Target, a HIT domain-containing protein: MNDTSTGSVQDCVFCKIVAGEIPAKKEYEDNDILVFRDIHPKATIHLLIVPKKHIEQFADLVDDTWEIWLKMNKMAQELIASFELRKVGYRLVVNGAGAALIQHLHLHLLGEIEHTMDI

Starting nanobody, numbered sequentially along the chain: QWQLVESGGGLVQAGGSLRLSCTASGFTSPIDFMGWYRQTAGNEREWVALIYDGGVIYYADSVKGRFTISRDNAKNTVYLQMNSLKPEDTAVYYCTALHLNRAAGRLVFYWGQGTPVTVSS

Structure prediction before any mutation:
């Protein structure tokens, strides 16, 4: 009998993706940020832009981590250009606290979003 | 009680093939990913091939084009067909099931016993 009957619990799925412990469809990576595709996309283009450092939410940003947030948003601008989303519409979304399912700061980039999509 | 029942493995010459299988049973939580990790002595386990419940498949770069993961939903079984095996593929291969607890934002790993694979040169 295999004596691994108990599962292991990990703190953060996005930290595991950043560490390479589970895979993702990566679009960009540097020392500070990772961009990967959402596995359950809500639009034709649905990317997650995440800091490699574990920051729980936007409200937790301070001087040291504010620079990472700037990089994430500049990356969003570059992705809007490379995916040509100006032609078809885009939306940037950040959820915090009870609105976020995963407590690791992530910026959603949704592409091919029409004007009539509700907020 | 949950179980991951593994089979396959063994000793094979370089260039050969092996097929691993793993059957999951008794899980009370949904399984979001299922597949294989491997471990060499003195190193951490690394993912090899995973299949998501919706059918999305991931391969480590080192095995792309040589390994194929598939799933038989009726048997709740995943298979890893390992072709063109290299001595570098020598490792203990662990069947792995992963549950994402979205409410907690936590990933839970379930591990099989491990199946030794030895590829001789």
């Amino acid at each position: 009998m295999n004596d691994t009957s108990t599962g292991s619990v990990q703190d953060c799925v996005f930290c595991k993706i950043v560490a390479g412990e589970i895979p993702a469809k990566k679009e960009y990576e540097d020392n500070d940020i990772l961009v990967f595709r959402d596995i359950h996309p809500k639009a034709t283009i649905h990317l997650l832009i995440v800091p490699k450092k574990h920051i729980e939410q936007f409200a937790d940003l301070v001087d040291d981590t504010w620079e990472i947030w700037l990089k994430m948003n500049k990356m969003a601008q570059e992705l809007i250009a490379s995916f040509e989303l100006r032609k078809v519409g885009y939306r940037l979304v950040v959820n915090g606290a009870g609105a976020a399912l995963i407590q690791h700061l992530h910026l959603h980039l949704l592409g091919e979003i029409e004007h009539t999509m509700d907020i | 009680q949950w179980q991951l029942v593994e089979s396959g493995g063994g000793l094979v010459q370089a260039g050969g093939s092996l097929r691993l299988s793993c059957t999951a049973s008794g899980f009370t939580s949904p399984i979001d990913f299922m597949g294989w990790y491997r471990q060499t002595a003195g190193n951490e386990r690394e993912w090899v091939a995973l299949i998501y419940d919706g059918g999305v498949i991931y391969y480590a770069d080192s095995v792309k084009g040589r390994f194929t993961i598939s799933r038989d939903n009726a048997k709740n079984t995943v298979y890893l067909q390992m072709n063109s095996l290299k001595p570098e593929d020598t490792a203990v291969y662990y069947c792995t099931a992963l549950h994402l607890n979205r409410a907690a934002g936590r990933l839970v790993f379930y591990w099989g016993q491990g199946t030794p694979v030895t590829v001789s040169s």

All structures and changes in binding described here are computed predictions, and none has been confirmed by measurement.

## Variant 1

Q: With the starting nanobody as the parent, what does R to K at position 106 do?

A: The mutation is predicted to be neutral. In CDR3, R106 rests against target V9 and Q10, whereas lysine keeps the charge but finds no lasting partner. Those contacts therefore seem to contribute little, and the parent stays.

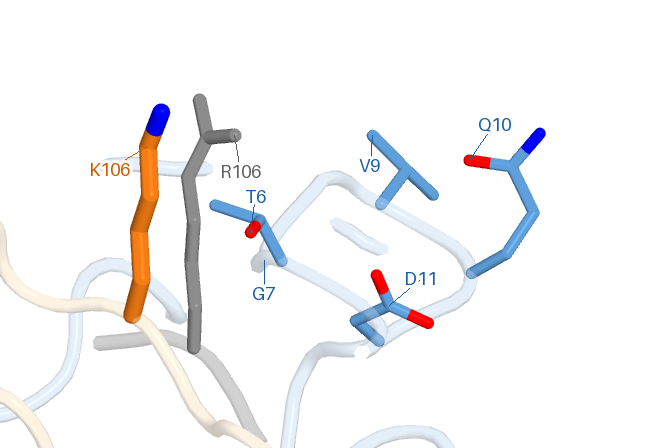
R to K at position 106, with the old side chain gray, the new one orange, and target residues including V9, Q10 and D11 blue. Only one of the repeated predictions is pictured each time, with dashes for its possible hydrogen bonds; the text counts only contacts that most of the models share.

## Variant 2

Q: What if Y to N at position 58 accompanies R to K at position 106?

A: The pair is predicted to impair binding and is dropped. The parent's Y58, in CDR2, covers target P23, A24 and I39, while the variant cannot be placed reliably on the target. Since the lysine alone is tolerated, suspicion falls on the loss of the ring.

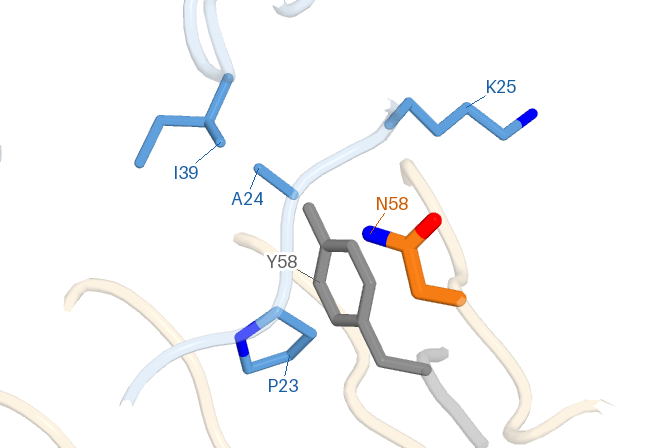
Y to N at position 58, beside target P23, A24, K25 and I39.

## Variant 3

Q: How do R to Q at position 106 and F to R at position 109 fare together?

A: This variant is expected to be a weaker binder, so the parent stays. Binder R106 normally touches target V9 and Q10, and F109, also in CDR3, shares a backbone hydrogen bond with target S8. The new pose is too uncertain to read. Replacing a nonpolar ring with a charge may unsettle the loop, but neither mutation is tested alone.

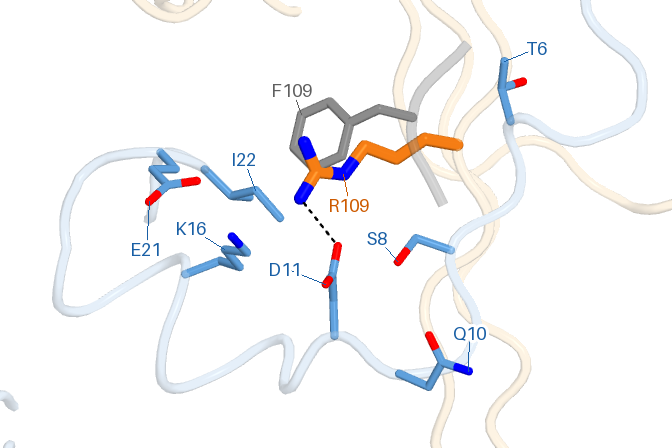
F to R at position 109, with target residues including S8, K16 and I22.

## Variant 4

Q: What follows from Y to G at position 58?

A: It is predicted to be deleterious and is not kept. Glycine has no side chain to lay across target P23, A24 and I39, and it may loosen the backbone. Both explanations are inferences, as no dependable pose emerges.

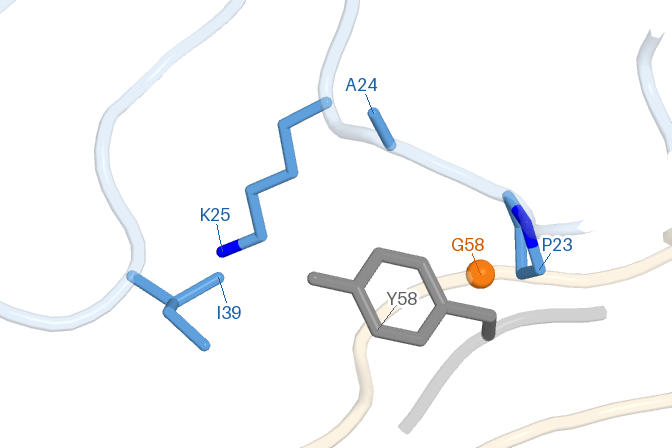
Y to G at position 58, near target P23, A24, K25 and I39.

## Variant 5

Q: What is the effect of V to W at position 56 with L to Y at position 100?

A: Predicted binding is essentially unchanged, and the parent stays. In CDR2, W56 extends valine's contact with target I39 to K25, R37 and D38. In CDR3, position 100 trades target V13 for L101.

The pose shifts as well. Binder Y52 leaves target H40 and hydrogen-bonds to the P23 backbone, binder D53 and L98 meet target H40 and V13 respectively, and R106 loses target Q10. The gains and losses may cancel.

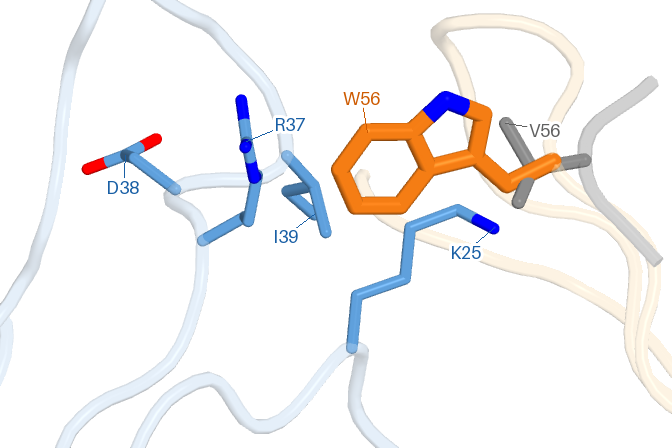
V to W at position 56, with target K25, R37, D38 and I39.

## Variant 6

Q: What does Y to N at position 58 do on its own?

A: The variant is predicted to bind worse and is set aside. Again there is no trustworthy pose, but a short polar amide is probably a poor substitute for a ring over target P23, A24 and I39. This mutation alone could account for variant 2.

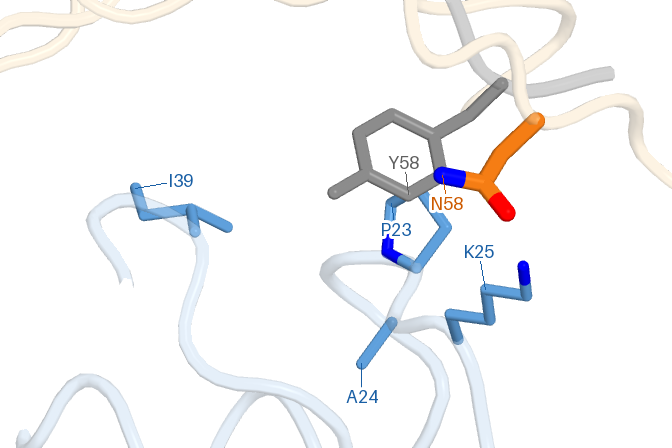
Y to N at position 58, shown with target P23, A24, K25 and I39.

## Variant 7

Q: How does Y to F at position 58 compare with the parent?

A: It is predicted to improve binding. F58 keeps the contacts with target P23, A24 and I39 and adds K25, suggesting that this largely nonpolar patch suits the ring better without its hydroxyl. Elsewhere, binder L100 gains target I102, while V56 loses target I39 and R106 loses target Q10. This variant becomes the parent.

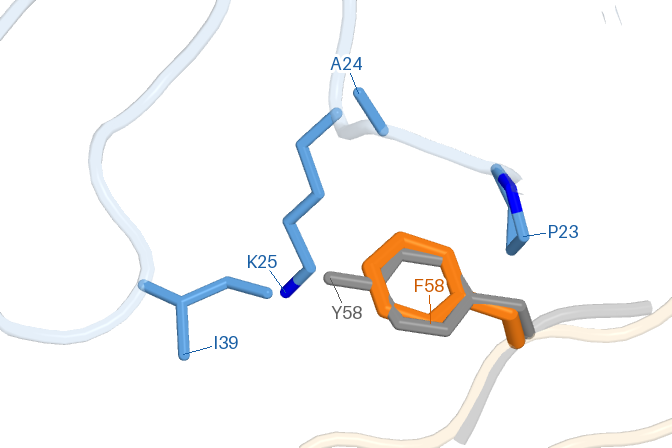
Y to F at position 58, beside target P23, A24, K25 and I39.

## Variant 8

Q: What happens with G to N at position 54?

A: The mutation is predicted to be beneficial and is carried forward. The CDR2 glycine has no stable contact, but asparagine hydrogen-bonds to the backbone of target I39 and lies against H40. Neighboring D53 gains a hydrogen bond to target H40, and V56 regains target I39, although binder L107 leaves target I22. A compact amide seems well matched to the polar groups of this target loop.

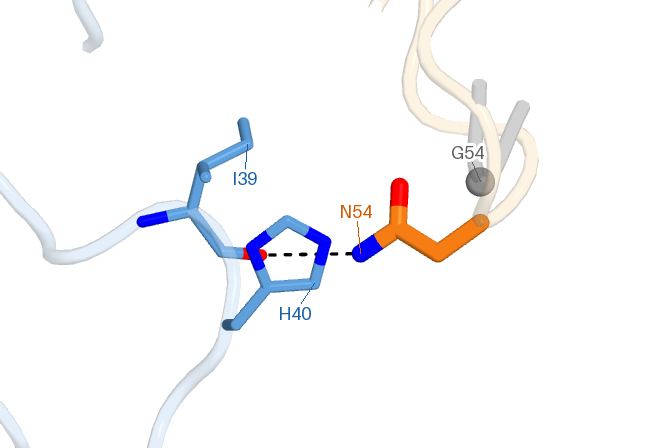
G to N at position 54, with target I39 and H40.

## Variant 9

Q: What does L to Y at position 107 change?

A: The variant is predicted to bind about as well as the parent, which stays. Either side chain at this CDR3 position touches target V13, so the ring finds no new partner. Binder F33 gains target I22 and N54 gains a hydrogen bond to target H40, perhaps offset by W47 losing its bond to the backbone of target G20.

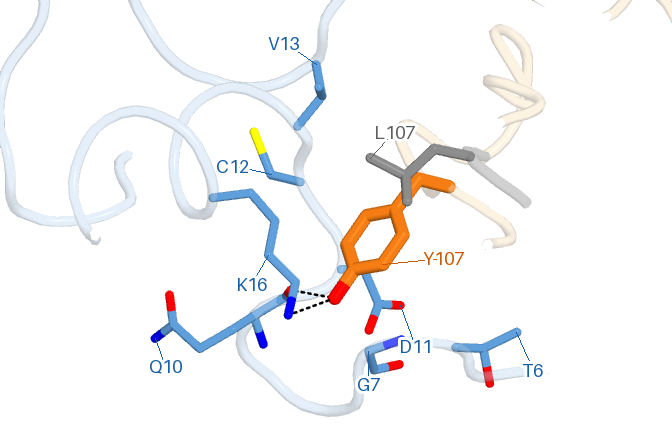
L to Y at position 107, with target residues including D11, V13 and K16.

## Variant 10

Q: What comes of combining L to Y at position 100 with L to F at position 107?

A: The result is expected to be a much stronger binder and becomes the parent. Position 100 moves from target I102 to L101, while F107 keeps target V13 and takes over I102. Binder L98 also reaches V13, though V56 loses target I39 and R102 loses target L101.

The two rings plausibly cover this hydrophobic patch more fully than the leucines do. Because they arrive together, neither can take the credit alone.

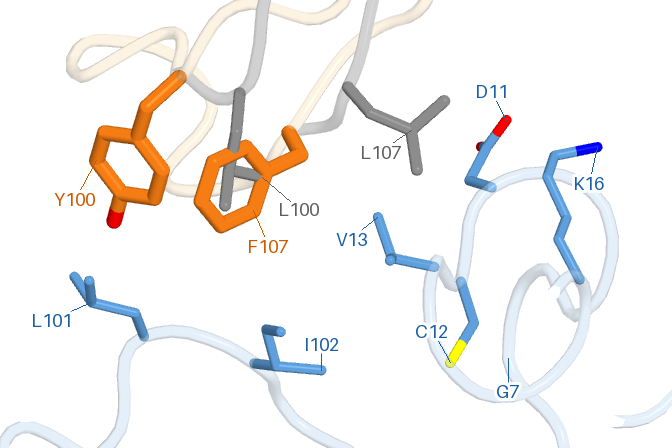
L to Y at position 100 and L to F at position 107, with target residues including V13, L101 and I102.

## Variant 11

Q: How does L to F at position 98 fare?

A: It is predicted to be neutral and is not adopted. In CDR3, F98 keeps leucine's contact with target V13 and adds I22, and binder F107 picks up target L101. The contacts do not explain why this extra packing brings no gain.

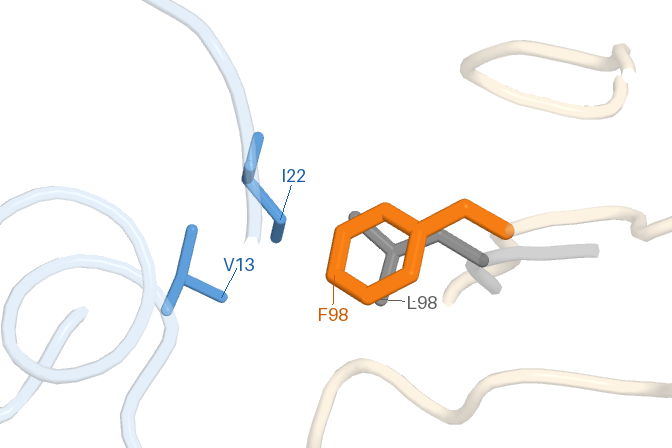
L to F at position 98, near target V13 and I22.

## Variant 12

Q: What is the effect of N to Y at position 54?

A: It is predicted to impair binding severely, so N54 stays. In the parent, the asparagine hydrogen-bonds to both target H40 and the I39 backbone. Tyrosine still leans on H40 but makes neither bond, which suggests that the value of this position lies in precisely placed polar groups.

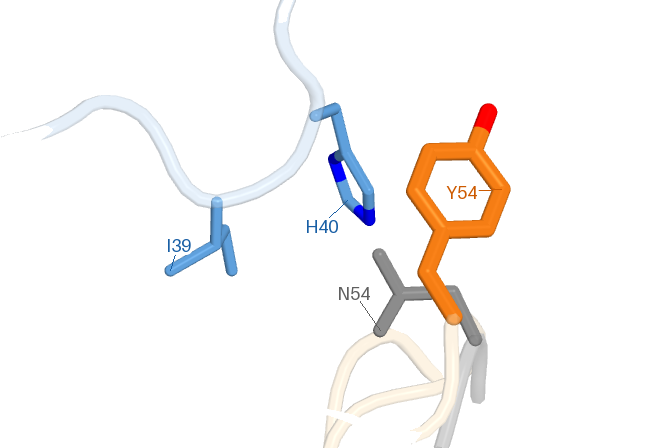
N to Y at position 54, beside target I39 and H40.

## Variant 13

Q: What about Y to F at position 100?

A: Binding is predicted to stay about the same. Both rings sit against target L101, so the hydroxyl appears dispensable. The parent keeps Y100.

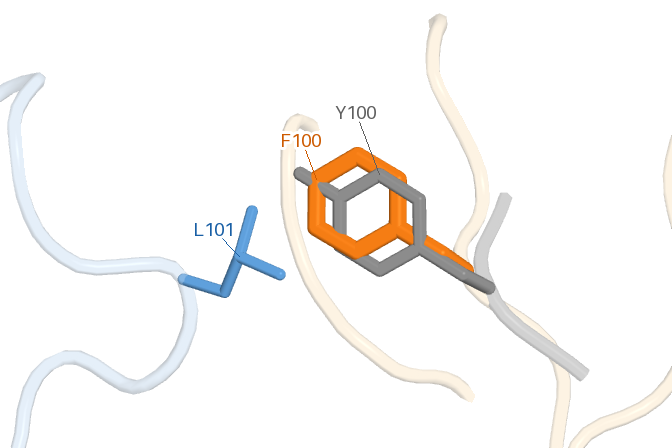
Y to F at position 100, with target L101.

## Variant 14

Q: What does L to W at position 50 do?

A: The mutation is predicted to be strongly deleterious, and L50 is retained. This CDR2 leucine touches target P23. Tryptophan touches both I22 and P23, and binder V56 regains target I39, so the contacts alone do not explain the result. The bulky indole may fit only with strain.

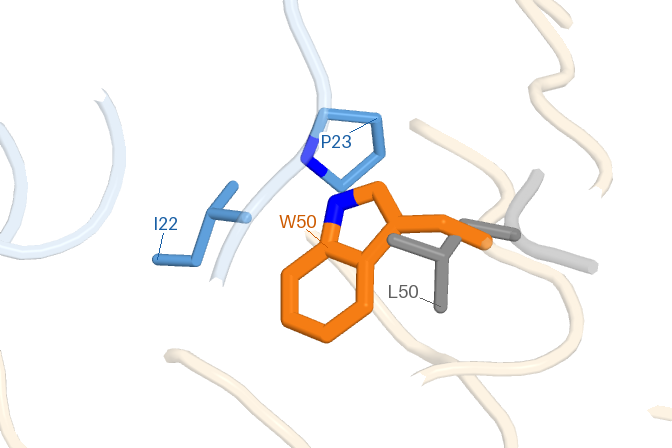
L to W at position 50, near target I22 and P23.

## Variant 15

Q: How does G to Y at position 105 compare with the parent?

A: It is expected to be neither a stronger nor a weaker binder, and the parent stays. The CDR3 glycine only grazes target L101, and tyrosine makes no persistent contact, so the ring probably lies outside the interface.

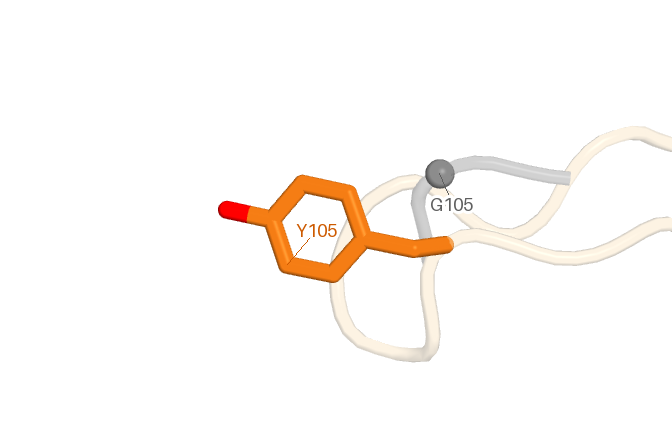
G to Y at position 105, with no target residue near enough to be drawn.

## Variant 16

Q: What follows from F to I at position 58?

A: The variant is predicted to bind far worse and is discarded. F58 spans target P23, A24, K25 and I39, but isoleucine reaches only P23, and binder V56 returning to target I39 does not compensate. Hydrophobicity alone seems insufficient here without the breadth of a flat ring.

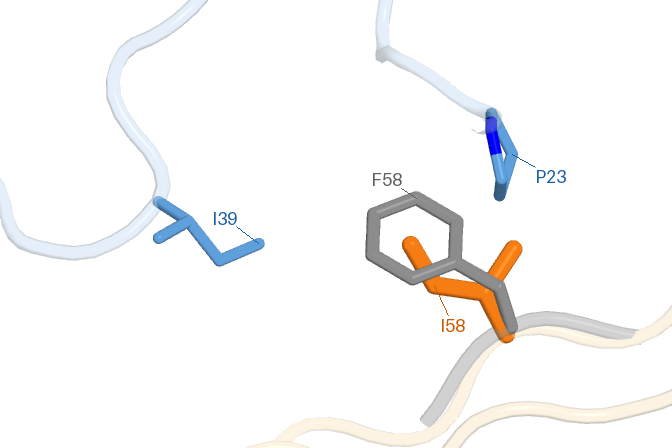
F to I at position 58, with the old binder laid onto the new pose beside target P23 and I39.

## The resulting design

The best design overall is variant 10, which is predicted to bind far better than the start and has a confidently modelled interface. It carries G to N at position 54, Y to F at position 58, L to Y at position 100 and L to F at position 107.

Its sequence: QWQLVESGGGLVQAGGSLRLSCTASGFTSPIDFMGWYRQTAGNEREWVALIYDNGVIFYADSVKGRFTISRDNAKNTVYLQMNSLKPEDTAVYYCTALHYNRAAGRFVFYWGQGTPVTVSS

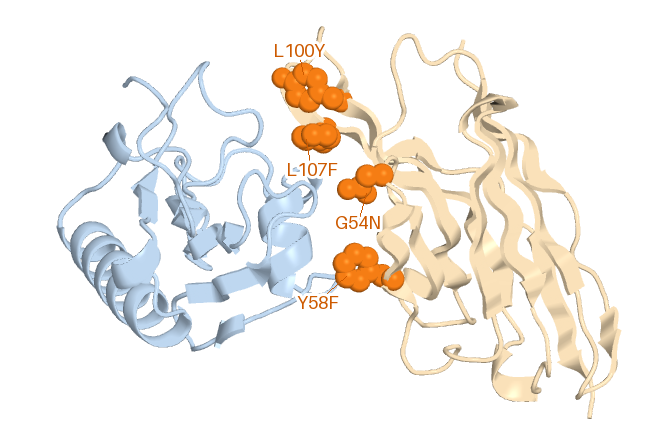
The whole final complex, with the target pale blue, the binder pale orange and the side chains that differ from the start as orange spheres.

In CDR2, the predictions favor an aromatic ring at position 58, preferably phenylalanine, over target P23, A24, K25 and I39. They also favor asparagine at 54, hydrogen-bonded to target H40 and the I39 backbone, and leucine over tryptophan at 50, against target P23. In CDR3, they favor tyrosine or phenylalanine at 100 paired with phenylalanine at 107, covering target V13, L101 and I102.

Binder Y37, W47, Y52 and D53 also make modelled contacts, though their importance is untested. F109, against target K16 and I22, is prudent to keep.

The changes to avoid, by these predictions, are removing the ring at 58, replacing the amide at 54 with a ring, and adding bulk at 50. Extra rings at 98 or 105 offer no predicted benefit, and touching more target residues does not by itself make a design better.